The target is the bacterial sulfur reduction protein DsrE.

Target sequence: MSTVLITLREGPYGSEMPFTALKLAGTILAEHPQTAVRLFLVSDAVHCAVDQQTPPEGWPNIGEMLRDVIARGAEVKLCVTCVKARGLTYIPLIPGAGIGSMSDFSDWTVTSDRVISL

Starting minibinder sequence: GEEEIREELREEGMSEEFIERFLRLVRRRAEDGSASVEEILEFVKFIKKNNPVNFEWIVEELAEDLA

Predicted complex (target, then binder):
């Protein structure tokens, strides 16, 4: 089994990168079922995992895309320092989204077969 | 009450040492009026329901906030 780590650093709705990263994750899960997908969210990207997002009609719902990839087996961790810095410690996250330390990020980086930064 | 908080934390695998420290903090905040035992219990249940993967971390952060 191969493993892909996608690191995401930009927040939802101010950049196309969260949409692109989640579309990639979903496509890997659909077309390469033997590949494990990991998502590590840093900086403003931690906002992608906040529950109950309601963007304007016609916009892709980044929270729903994240929920979908988690449901299909993606592992998702948010940088704990980034979460605390943004005041999100007690804010409900999309179910299955976890908190990760720099040690977790380091471990995922060195144990993944491919690392993609968006 | 306190016993309900203890059981919720125990069920999630928190150490007995942490649980005793947490309950002492809760008592102190209840005595000075800045929190209530029932509000803390409801919040612990809220975390368990809405953010179970991160339960231990959130409760540890809450302990730091209560200290």
């Amino acid at each position: 089994m191969s493993t892909v780590l996608i690191t995401l650093r930009e927040g939802p709705y101010g950049s196309e990168m969260p949409f692109t990263a989640l579309k990639l994750a979903g496509t890997i899960l659909a077309e390469h079922p033997q590949t494990a997908v990991r998502l590590f969210l840093v900086s403003d990207a931690v906002h992608c995992a906040v529950d109950q997002q309601t963007p304007p009609e016609g916009w892709p719902n980044i929270g729903e895309m994240l929920r979908d990839v988690i449901a299909r087996g993606a592992e998702v961790k948010l940088c704990v320092t980034c979460v605390k810095a943004r005041g999100l410690t007690y804010i409900p996250l999309i179910p299955g989204a976890g908190i990760g330390s720099m040690s977790d990020f380091s471990d995922w980086t060195v144990t993944s077969d491919r690392v993609i930064s968006l | 009450g306190e016993e309900e908080i203890r059981e919720e934390l125990r069920e999630e695998g928190m150490s007995e040492e942490f649980i005793e420290r947490f309950l002492r903090l809760v008592r102190r905040r209840a005595e000075d009026g800045s929190a209530s035992v029932e509000e803390i219990l409801e919040f612990v249940k809220f975390i368990k329901k809405n953010n179970p993967v991160n339960f231990e971390w959130i409760v540890e952060e809450l302990a730091e906030d209560l200290a």

None of these binders has been made or assayed; all structures and effects on binding are predictions.

## Mutant 1: R21E

R21E reverses a charge in the binder's second helix. The starting design, which is the first incumbent, cannot be placed reliably on the target, so R21 has no known partner. Predicted affinity is essentially unchanged, and the edit is dropped. The mutant's placement is just as uncertain, which suggests that the charge here is not what limits docking.

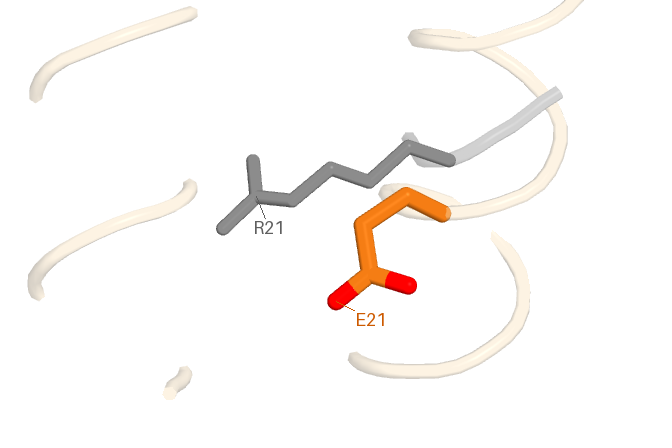
The site of R21E, with no target residue near enough to draw; close-ups show the old side chain in gray, the new one in orange and target residues in blue. In every panel, a dashed line is a polar contact in that particular model; the text goes by what most predictions agree on, which may be fewer bonds.

## Mutant 2: N51L

N51L exchanges a polar amide for a hydrocarbon side chain in the loop between the binder's third and fourth helices. No contacts can be assigned to N51 in the incumbent. Computed binding goes down, so asparagine stays. The mutant also lacks a dependable docking arrangement, and contacts cannot explain the loss.

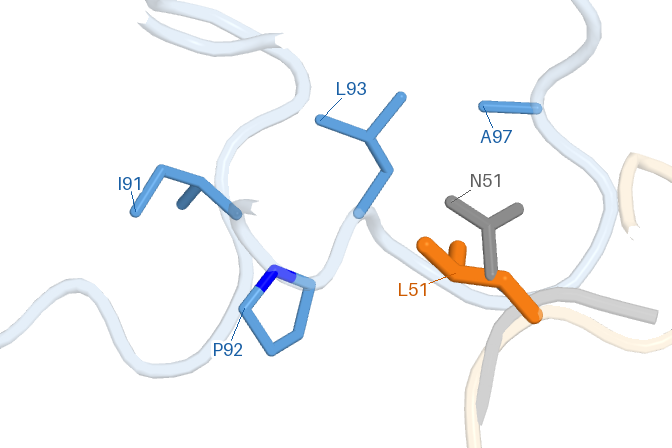
N51L beside target residues I91, P92, L93 and A97.

## Mutant 3: I58T

In the fourth helix, I58T replaces an isoleucine with no established target partner by a smaller, more polar residue. The mutant is about level with the incumbent by the score and is set aside. Its position on the target remains unresolved, so the tie says little about what this site prefers.

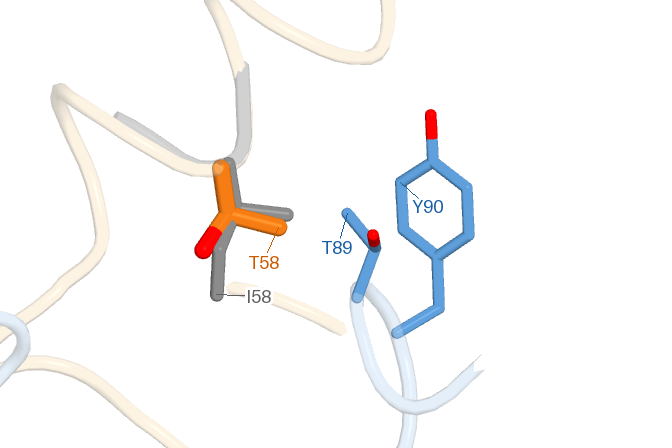
I58T with target residues T89 and Y90.

## Mutant 4: W57Y

W57Y trades one aromatic residue for another in the fourth helix, where the tryptophan's contacts are still undefined. The edit is predicted to diminish binding, and W57 is retained. No trustworthy complex emerges. Tyrosine offers less nonpolar surface than tryptophan, a possible cause that the contacts cannot confirm.

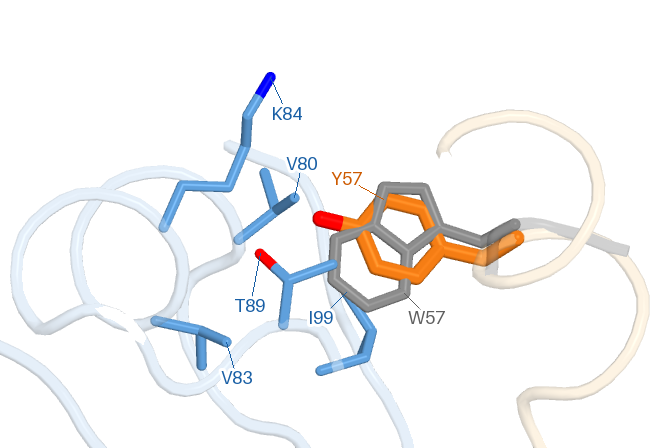
W57Y among target residues V80, V83, K84, T89 and I99.

## Mutant 5: E61Y

One helical turn further on, E61Y puts an aromatic ring in place of a glutamate whose partners are likewise unknown. By the model, this mutant is less likely to bind, and it is discarded. Its docking is still uncertain. The lost negative charge may matter, though the added bulk could also be responsible.

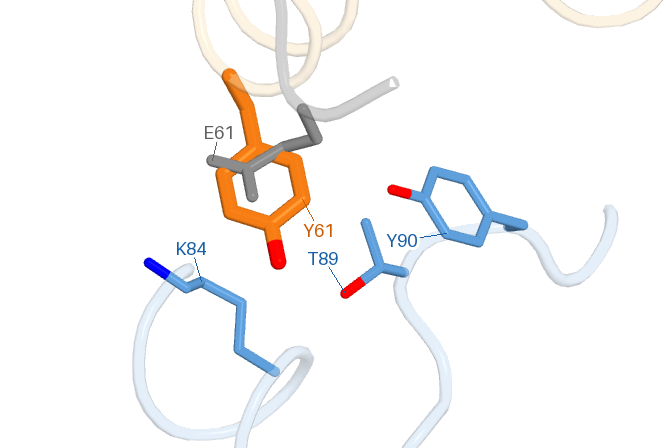
E61Y near target residues K84, T89 and Y90.

## Mutant 6: V53T

V53T swaps a methyl group for a hydroxyl in the loop before the fourth helix. V53 has no assignable contacts. Predicted affinity increases, and the mutant becomes the incumbent.

The binder now takes up a credible position on the target, with T53 lying against the target's G96 and hydrogen bonding to its backbone. Glycine leaves the main chain accessible, and threonine keeps valine's branched shape while adding a polar group to engage it. That bond plausibly helps settle the binder in place.

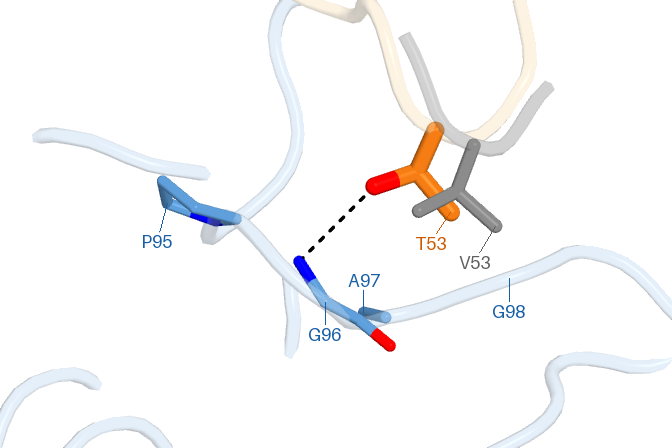
V53T alongside target residues P95, G96, A97 and G98.

## Mutant 7: E61K

E61K turns an acidic side chain into a basic one. In the new incumbent, the binder's E61 rests against the target's K84 and T89 and forms a salt bridge with K84. Computed binding goes down sharply, and the edit is rejected. The mutant no longer docks in a well-defined way, probably because attraction to K84 has become repulsion. The earlier tyrosine also removed the negative charge.

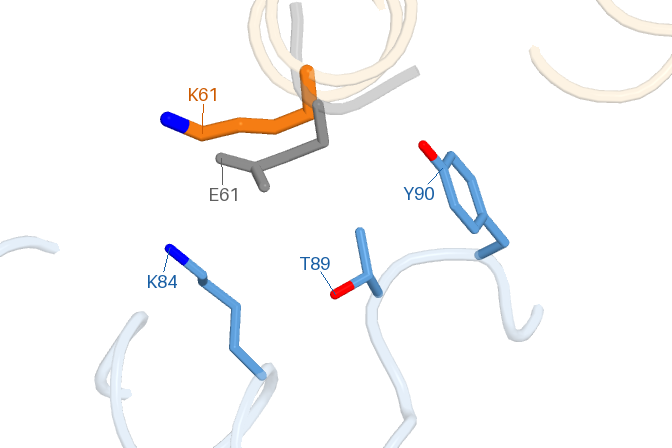
E61K with target residues K84, T89 and Y90.

## Mutant 8: F43M

The binder's F43, in the third helix, leans on the target's Y90. F43M replaces its rigid ring with a flexible, still nonpolar chain. The mutant is superior by the score and takes over as incumbent. M43 only grazes Y90, so more direct contact does not account for the gain. Methionine may leave the tyrosine more room among the surrounding binder residues.

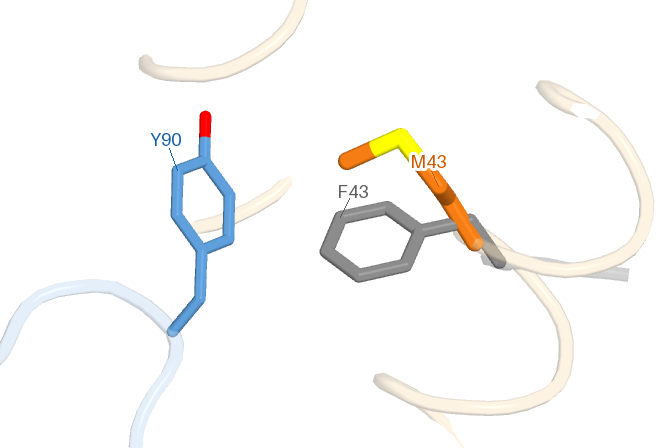
F43M next to target residue Y90.

## Mutant 9: K45R

K45R preserves the positive charge at a third-helix position that makes no consistent contact with the target. Predicted affinity hardly moves, and the incumbent keeps its lysine. Arginine finds no lasting partner either, as might be expected for a conservative exchange outside the interface.

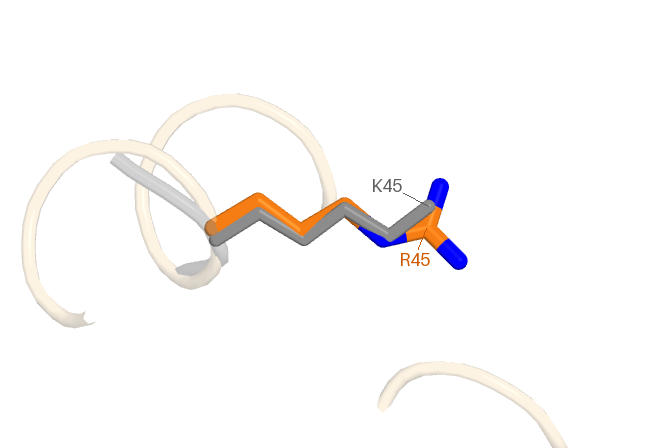
The site of K45R, with no target residue within drawing range.

## Mutant 10: E61N

E61N substitutes a shorter, neutral amide for the glutamate that contacts the target's T89 and pairs with its K84. This edit is predicted to diminish binding and is not kept.

N61 still meets T89 and hydrogen bonds to K84, but the salt bridge is gone. A neutral hydrogen bond appears to be an incomplete substitute for a charge pair. Tyrosine, lysine and asparagine all fall short here, and all lack the negative charge.

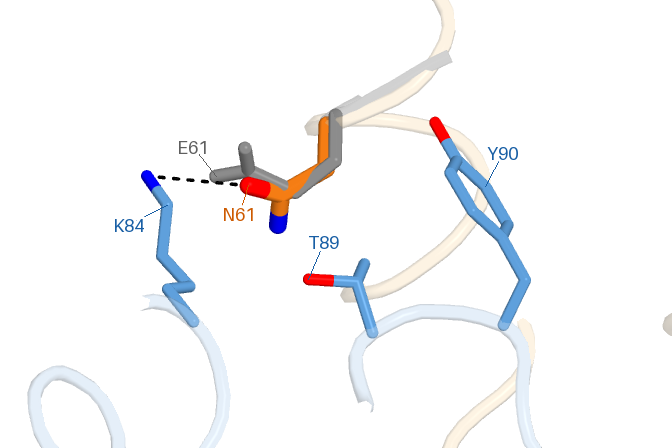
E61N and target residues K84, T89 and Y90.

## Mutant 11: T53S

T53S removes threonine's methyl group and keeps its hydroxyl. In the present incumbent, the binder's T53 makes only light contact with the target's G96, A97 and G98. The mutant is inferior by the score, so threonine remains.

S53 brushes G96 and A97 but no longer G98. Since valine and serine both fare less well than threonine, the position seems to favor a hydroxyl and a branched shape together, perhaps because branching restrains the loop.

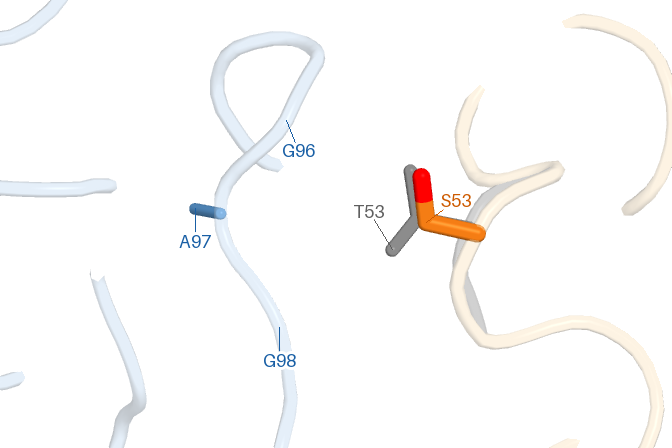
T53S beside target residues G96, A97 and G98.

## Mutant 12: I58V

I58V shortens by one carbon a fourth-helix side chain that sits against the target's Y90. Predicted affinity increases greatly, making this mutant the incumbent.

V58 maintains the contact with Y90, and a new hydrogen bond appears elsewhere, between the backbones of the binder's N50 and the target's L93. The smaller side chain may let the binder seat more closely. Threonine, similar in size, brought no gain here, but it is more polar and was tried before the binder had a defined placement.

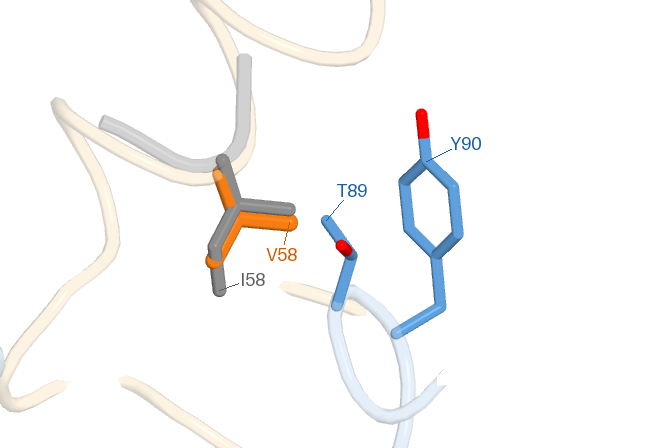
I58V near target residues T89 and Y90.

## Mutant 13: N54S

The binder's loop residue N54 hydrogen bonds to the backbone of the target's A97 and I99 while nestling against G98 and I99. N54S replaces its amide with a hydroxyl on a shorter side chain. By the model, the mutant is much less likely to bind, and N54 stays. The complex loses its defined arrangement. An amide can donate and accept hydrogen bonds through separate atoms, and serine probably cannot span the same backbone groups.

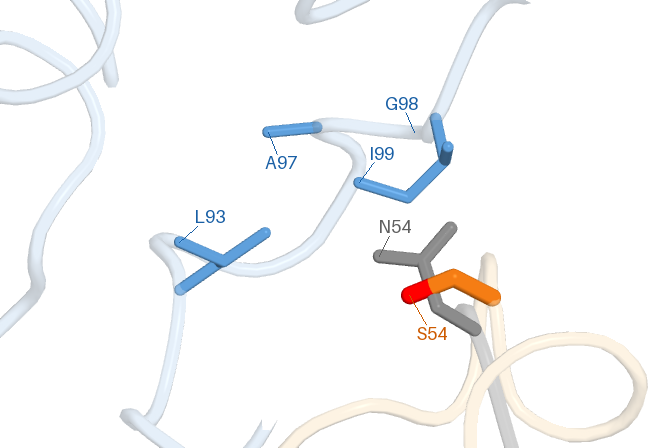
N54S with target residues L93, A97, G98 and I99.

## Mutant 14: N54G

N54G removes altogether the side chain that links the binder's loop to the target's A97, G98 and I99. Computed binding goes down steeply, and the incumbent stands. Again the binder cannot be placed with any assurance. Glycine may loosen the loop, but the loss it shares with serine, that of the amide, is the simpler explanation.

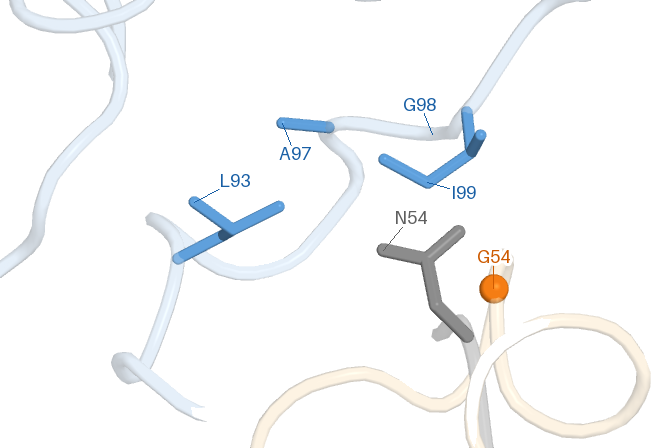
N54G with target residues L93, A97, G98 and I99.

## Mutant 15: F46Y

F46Y adds a hydroxyl to a ring in the binder's third helix that lies against the target's P92. The edit is predicted to boost binding and is carried forward. Y46 hydrogen bonds to the backbone of the target's Y90, and this takes the place of the P92 contact. The likely benefit is a directional bond to the target's main chain, which phenylalanine's ring cannot supply.

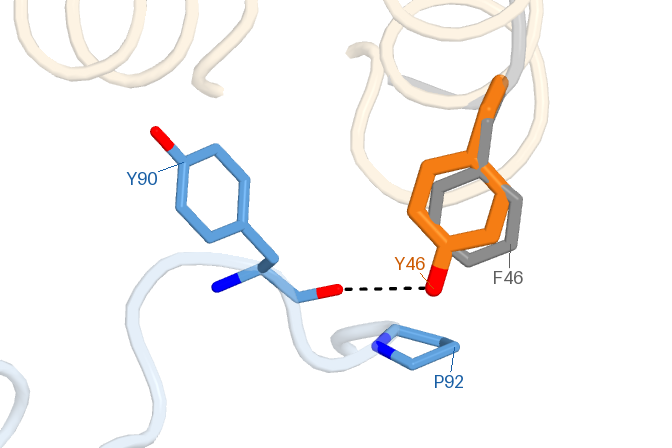
F46Y beside target residues Y90 and P92.

## Mutant 16: N54D

N54D keeps the shape of the asparagine that bonds to the target's A97 and I99 backbone, but makes it a carboxylate. The mutant is far inferior by the score and is rejected.

D54 retains the contacts with G98 and I99 and the hydrogen bond to I99, but loses the bond to A97. Nearby, the binder's N51 gives up its packing against the target's L93 and hydrogen bonds to that residue's backbone instead, while the N50–L93 backbone bond disappears. Aspartate can accept hydrogen bonds but cannot donate them through its side chain. Together with serine and glycine, it suggests that this site needs the complete amide.

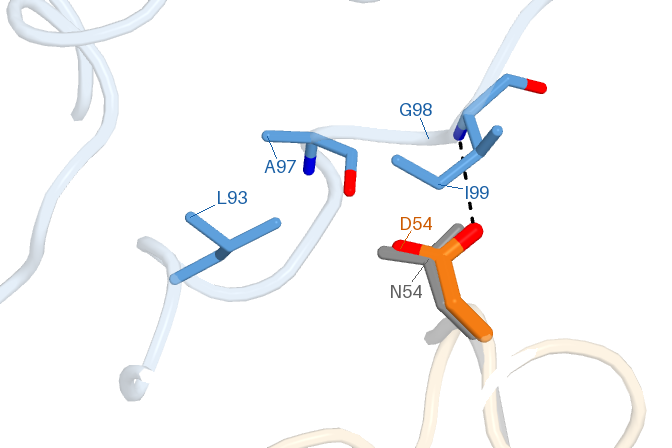
N54D with target residues L93, A97, G98 and I99.

## The final design and the target's preferences

The best design overall is mutant 15, which carries F43M+F46Y+V53T+I58V. Its predicted affinity is far higher than that of the starting design, and its interface is modelled with confidence.

Final sequence: GEEEIREELREEGMSEEFIERFLRLVRRRAEDGSASVEEILEMVKYIKKNNPTNFEWVVEELAEDLA

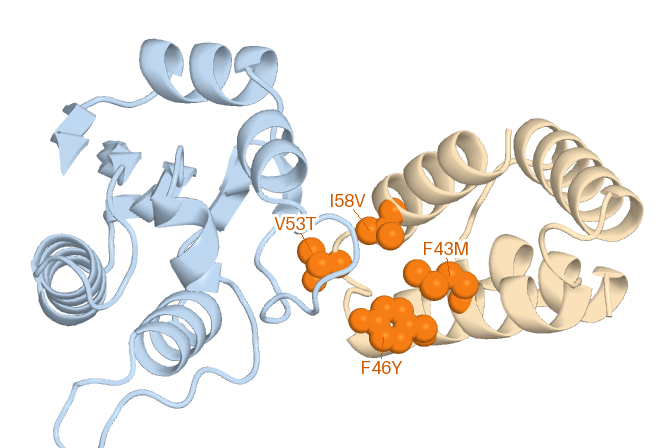
The whole final complex, with the target in pale blue, the binder in pale orange and side chains that differ from the start as orange spheres.

The predictions favor a binder that hydrogen bonds to the target's main chain from Y90 to I99. Asparagine at binder position 54 is central, bridging A97 and I99. Threonine suits position 53, against G96, and tyrosine at 46 reaches the backbone of Y90. The binder's N50 contacts P92 and bonds backbone to backbone with L93, while N51 lies against L93.

Around the target's Y90 side chain, the predictions favor nonpolar residues of moderate size: methionine at binder position 43 and valine at 58. The binder's D65 and the backbone of L62 also hydrogen bond to Y90, though neither position was varied. On the adjoining helix, the target appears to want a large aromatic residue and a negative charge. The binder's W57 covers V80, V83 and K84 along with T89 and I99, and E61 pairs with K84.

The changes to avoid, by these predictions, are chiefly replacing the amide at 54 and placing a positive charge at 61. Neutral residues at 61, valine or serine at 53, and the bulkier isoleucine at 58 or phenylalanine at 43 are also disfavored. So are leucine at 51 and tyrosine at 57, although both were tried only before the binder had a defined placement.